A histidine on an exposed helix marks the center of this site on YjbR, a protein from Sphingobacterium. Its ring offers both hydrogen bonds and a flat packing surface, and a leucine and a tyrosine form a hydrophobic patch nearby.

The target sequence: MLTEINAYMHLKKYISFNELADLDMSIFYFKKRPFVVMDLFNEKIYFNECGLEWLRTEKQVELPVQWIRSKYLPTKNWVGLVVDSKKDDLIKQLIDEFYLATYNMLLRN

The starting minibinder, 93 residues long: NLIIKEKIEDKDVDGGKFKLLRTIIGTKVKDGNEYSLLEQVYVVKEDDKEKIVLLEFKIINGKLKSSKKEEYKLKELEKAIEIARENIKKYFA

Backbone model:
């Protein structure tokens, strides 16, 4: 269920959001940078490819990953994960690792 | 016709940085569609400060359609819960 993950995103520091109600999408931003997109209609979560590439190379996380490009997303390079209720803990872990990577990239000066 | 359920919670999330304190859900079936408004009240720890966060989820036929977030001071917990109850009544009025 996307509701629990959506709640988790809303609660994290520096996270704001915008609803694209006509597209059934929630766009979450880390300090104005697009961070995670939740496709509520298709029940998918999209990660920005730069943060996910760090995860893939440093953490060697193996997931069913789909490359997604859409004119409706705020950037063109996204990697989609299909939300599976059995994988909620894994999805939260990926969000946390991507959050930390984003934090270090933007706030480590 | 309108069914409202309210549950007092004590559920830690993210190592206790977030704690769910109250869940209130209103549900009504209309024209073969199930409409739910889910209100959740959290206490959230950020650094050395605590705040109250009210989350609202619109759910139609078991699918999340949208969300909203409001923040309150820690001392306003009871106010946030009352607003959650009012949100459900207004949505289904």

Every structure and binding effect described here is predicted by computation, not measured.

The binder lays a beta sheet across the helix carrying target Tyr8, His10 and Leu11. Each candidate makes one or more swaps in the reference, the best binder so far, and is judged against it. Residues belong to the binder unless marked as the target's.

## Candidate 1

F18M with Y42R is computed to be strongly unfavorable. On strand 3, Met18 keeps the phenylalanine's contacts with target Tyr8 and Leu11 but loses target Lys12. On strand 4, Arg42 still touches target Leu11 and adds a salt bridge to target Glu4. Flexible chains may cover this patch less well than rings, though neither swap is tested alone.

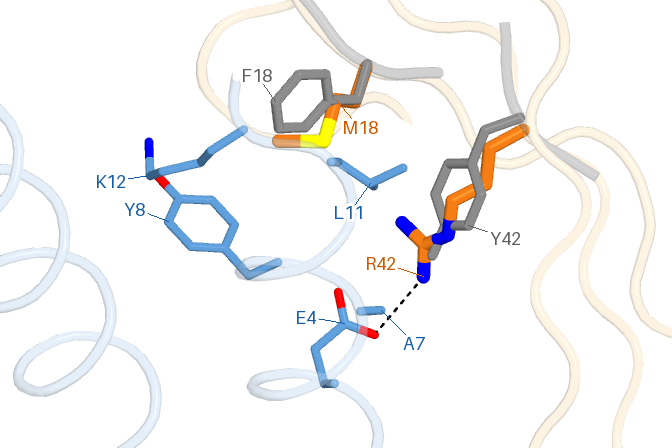
F18M and Y42R near target Glu4, Tyr8, Leu11 and Lys12, with old side chains gray, new ones orange and target residues blue. Dashes in these pictures mark polar contacts in a single prediction; the description keeps to bonds found in a majority of the models.

## Candidate 2

Pairing F57I with K69R is also computed to be strongly unfavorable, and no reliable complex emerges. In the reference, Phe57 on strand 5 rests against target Thr3, Asn6 and Ala7, while Lys69 on strand 6 hydrogen-bonds to the backbone of target His10. Both swaps preserve chemical class, which suggests that shape matters.

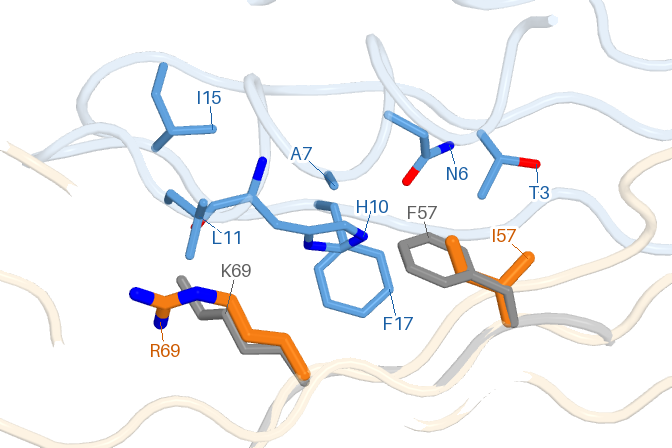
F57I and K69R overlaid on the reference pose, near target Thr3, Ala7 and His10.

## Candidate 3

K65R and S67Q, both on strand 6, are computed to be favorable. Arg65 retains the salt bridge to target Asp24. Gln67 keeps serine's hydrogen bonds to target Asn6 and His10, adds one to target Ser26, and gains packing against target Asn6 and Phe17. Its longer reach plausibly helps, although Arg65 may contribute. This becomes the reference.

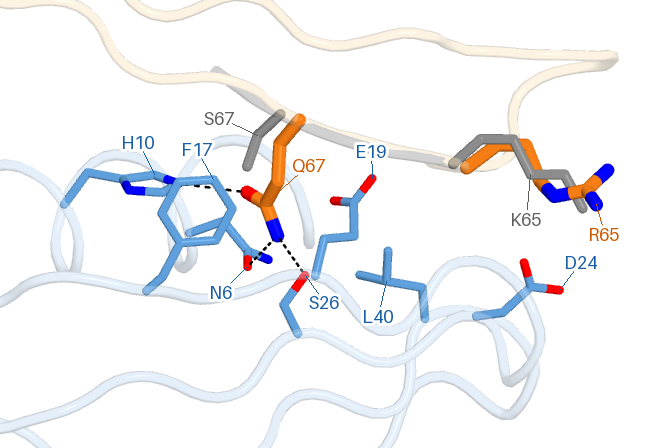
K65R and S67Q among target Asn6, His10, Phe17, Asp24 and Ser26.

## Candidate 4

For D14N, S66A and Q67E, the computed effect is unfavorable. Loop residue 14 loses its hydrogen bond to target Tyr8, and position 66 stays peripheral. Glu67 preserves glutamine's side-chain hydrogen bonds but loses the backbone bond to target Glu19. Either loss, or the added charge near that target glutamate, could be responsible.

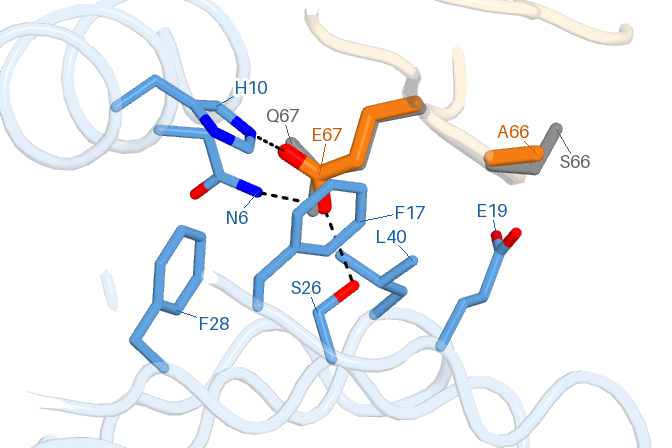
S66A and Q67E beside target Asn6, His10, Glu19 and Ser26.

## Candidate 5

R65K, Q67S and K89L together are computed to be unfavorable. Lys65 still pairs with target Asp24, and position 89, on the binder's helix, makes no lasting contact either way. Ser67 gains a hydrogen bond to target Glu19 but gives up target Ser26 and glutamine's packing, consistent with the longer amide fitting better.

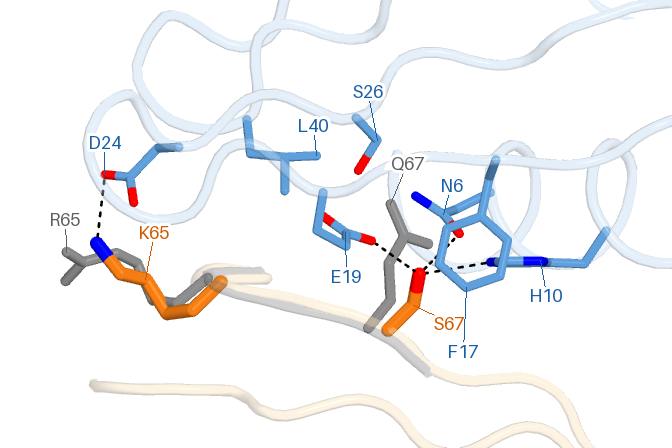
R65K and Q67S with target Phe17, Glu19, Asp24 and Ser26.

## Candidate 6

Combining F18K, L64E and R65E is computed to be highly unfavorable, leaving the binder's placement uncertain. In the reference, Phe18 covers target Tyr8 and Leu11, and Leu64 on strand 6 nestles against target Leu2, Asn6 and Leu40. A carboxylate among those leucines is probably costly, as is one replacing the positive partner of target Asp24.

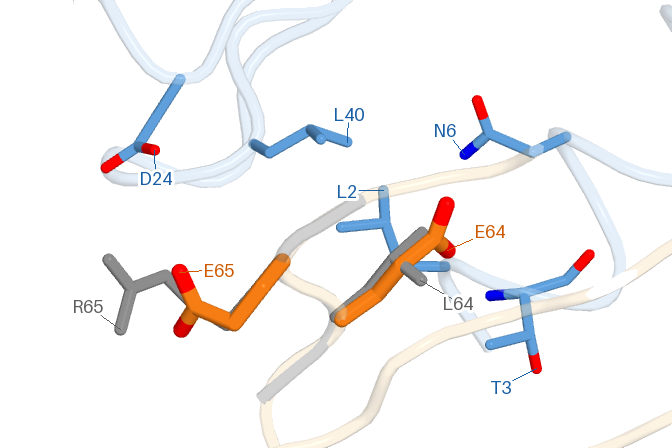
L64E and R65E overlaid on the reference pose, near target Leu2, Asp24 and Leu40.

## Candidate 7

K69E alone is computed to be strongly unfavorable. Lys69 lies against target His10 and donates hydrogen bonds to the backbone of target His10 and Ile15. A glutamate side chain cannot donate to those carbonyls, which may explain why no dependable binding mode is found.

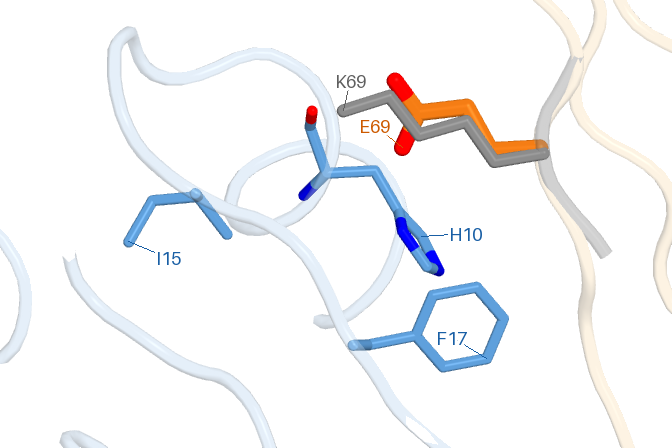
K69E overlaid on the reference pose, beside target His10, Ile15 and Phe17.

## Candidate 8

The computed result of F57N, R65M and Q67H is strongly unfavorable, with no convincing complex. The swaps remove the ring lying on target Thr3, Ala7 and His10, the charge facing target Asp24, and the amide linking target Asn6, His10 and Ser26. Their individual costs cannot be separated.

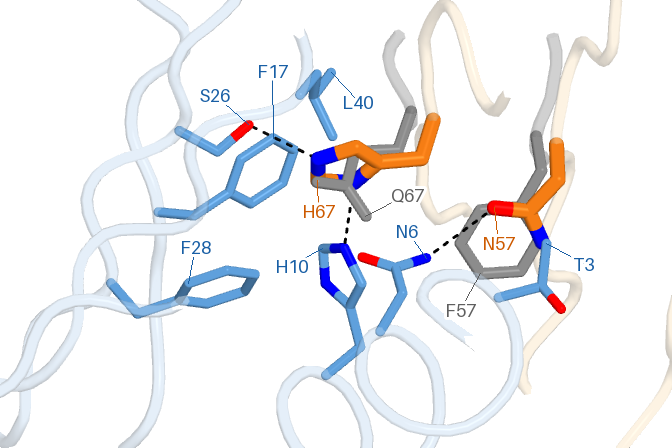
F57N and Q67H near target Thr3, Asn6, His10 and Ser26.

## Candidate 9

G15N, F18D and K79E are computed to be favorable as a set. Asp18 keeps the contact with target Leu11 but lets go of target Tyr8, while nearby Asp14 gains a salt bridge to target Lys12. Loop position 15 and helix position 79 have no persistent target contact before or after. The new bridge may explain the gain, but no single swap can be credited. All three enter the reference.

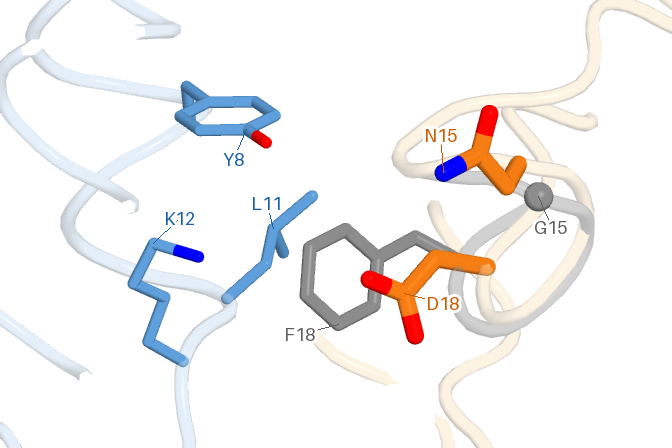
G15N and F18D with target Tyr8, Leu11 and Lys12.

## Candidate 10

With K11L, D18E and K68E, the prediction is strongly unfavorable, and the binder cannot be placed reliably. In the reference, Lys11 on strand 2 only grazes target Glu4, Lys68 on strand 6 brushes target Phe17, and Asp18 touches target Leu11. These modest contacts do not explain so large an effect.

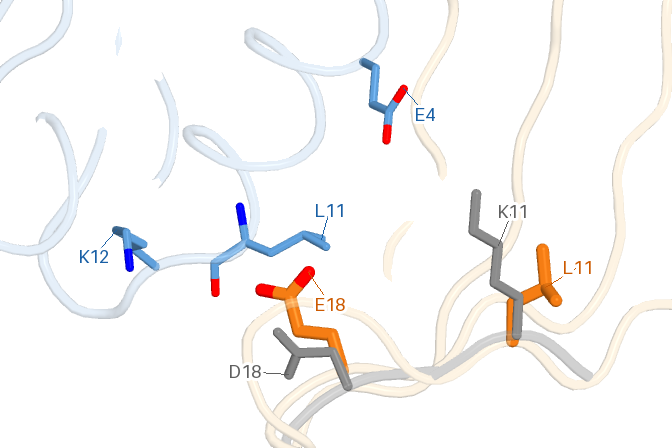
K11L and D18E overlaid on the reference pose, near target Glu4, Leu11 and Lys12.

## Candidate 11

E46Q, V53I and Q67L are computed to be highly unfavorable. Gln46 on strand 4 adds a hydrogen bond to the backbone of target Leu11, and position 53 on strand 5 still packs against that leucine. Leu67 also packs but forfeits all of glutamine's hydrogen bonds, a likely cost in such polar surroundings. Elsewhere, Asp14 loses target Lys12 and Asp18 loses target Leu11.

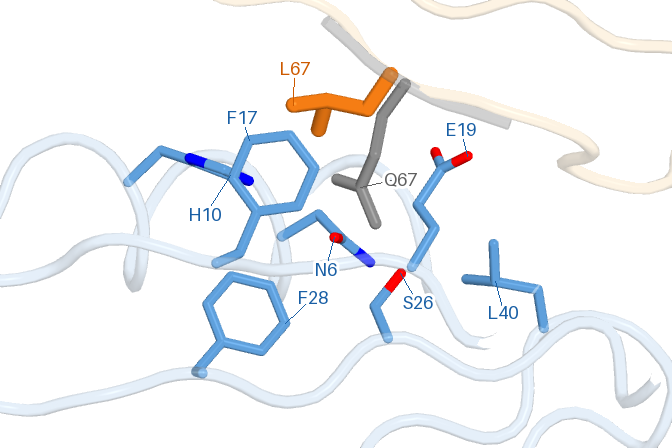
Q67L among target Asn6, His10, Phe17 and Ser26.

## Candidate 12

A strongly unfavorable effect is computed for Y42R, K63E and S66E, with no trustworthy arrangement of the two proteins. In the reference, Tyr42 contacts target Leu11, Lys63 on strand 6 hydrogen-bonds to the backbone of target Phe41, and Ser66 skims target Glu19 and Leu40. Y42R also appears in candidate 1, making it suspect, but the new acids could matter too.

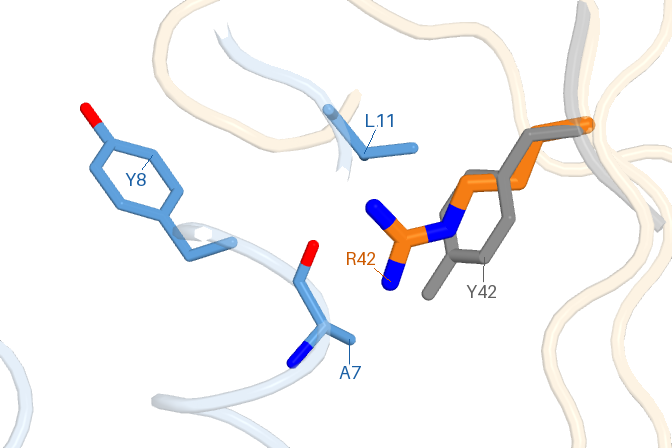
Y42R overlaid on the reference pose, beside target Ala7, Tyr8 and Leu11.

## Candidate 13

On its own, F57V is computed to be strongly unfavorable, and the modelled complex becomes unreliable. Phe57 spans target Thr3 and Ala7, small residues that leave room for a large ring. Valine is hydrophobic and suits a strand, but is probably too short to fill that space.

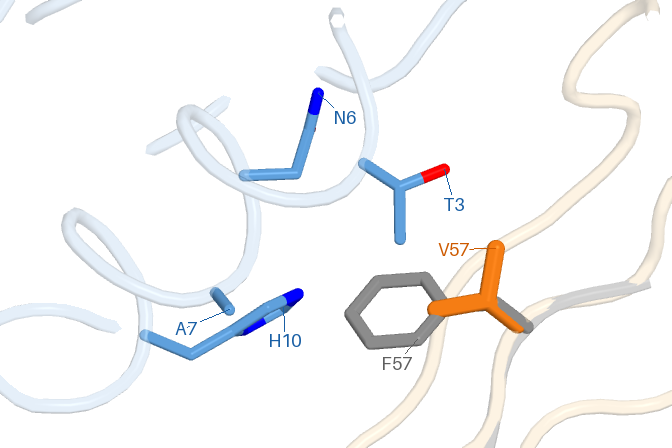
F57V overlaid on the reference pose, facing target Thr3, Asn6, Ala7 and His10.

## Candidate 14

V44F plus D47R is computed to be unfavorable. Val44 on strand 4 lightly touches target Leu11, yet the larger Phe44 finds no stable contact. Reversing the charge at loop position 47 removes the salt bridge to target Lys13. Val13 also loses target Tyr8, and Asp14 loses target Lys12, suggesting that this edge of the interface shifts.

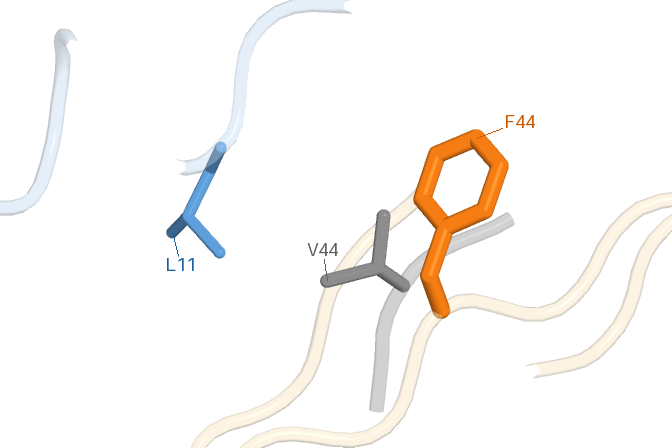
V44F beside target Leu11.

## Candidate 15

Together, Q67N and K69E are computed to be strongly unfavorable, giving no well-defined complex. The shorter asparagine may fail to span target Asn6, His10 and Ser26. However, K69E removes the donor to the backbone of target His10 and is already damaging alone in candidate 7, so this says little about asparagine.

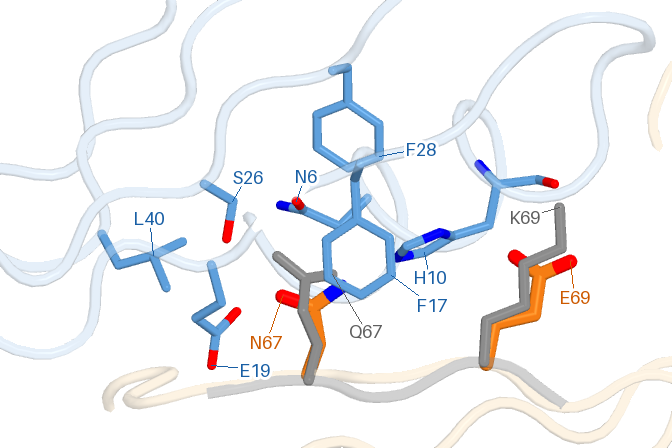
Q67N and K69E overlaid on the reference pose, near target Asn6, His10 and Ser26.

## Candidate 16

The single swap V53I is computed to be favorable. Ile53 meets target Leu11 as valine does, with one more carbon, and Val13 and Val44 now pack against that leucine too. A snugger hydrophobic cluster is the likely benefit. The swap is kept, and it implies that the penalty in candidate 11 involves the accompanying swaps.

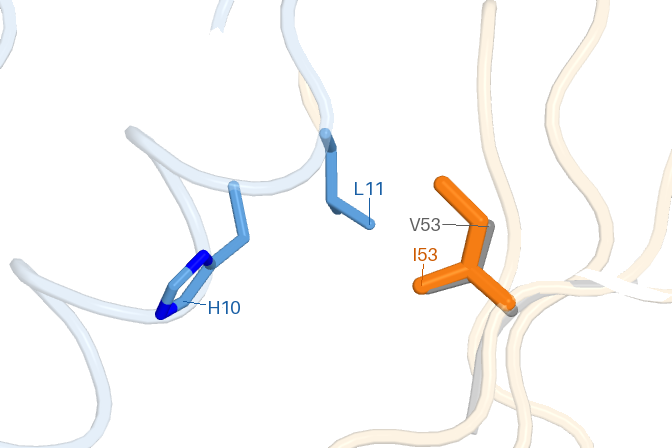
V53I next to target His10 and Leu11.

## The resulting binder

Candidate 16 is the best design overall, carrying G15N, F18D, V53I, K65R, S67Q and K79E. Relative to the start, this set is computed to be strongly favorable, and the interface is modelled with confidence.

Its sequence: NLIIKEKIEDKDVDNGKDKLLRTIIGTKVKDGNEYSLLEQVYVVKEDDKEKIILLEFKIINGKLRSQKKEEYKLKELEEAIEIARENIKKYFA

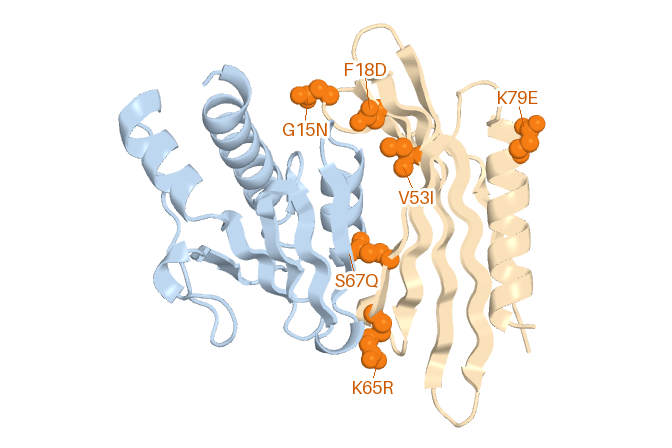
The final complex, with the target pale blue, the binder pale orange and side chains that differ from the start as orange spheres.

The predictions favor close hydrophobic packing along the target helix. Ile53, supported by Val13, Tyr42 and Val44, surrounds target Leu11. Leu55 covers target Ala7 and His10, a large ring at position 57 covers target Thr3 and Ala7, and Leu64 meets target Leu2 and Leu40. Position 18 need not be aromatic.

Around target His10, they favor a long, neutral amide at position 67 and a lysine at 69 that donates to the target backbone. At the edges, the preferred design pairs Asp14, Asp47 and Arg65 with target Lys12, Lys13 and Asp24, respectively.

The clearest swaps to avoid are valine at 57 and glutamate at 69, each tested alone. Grouped swaps argue more tentatively against arginine at 42 or 47, acids along strand 6, and replacing Gln67.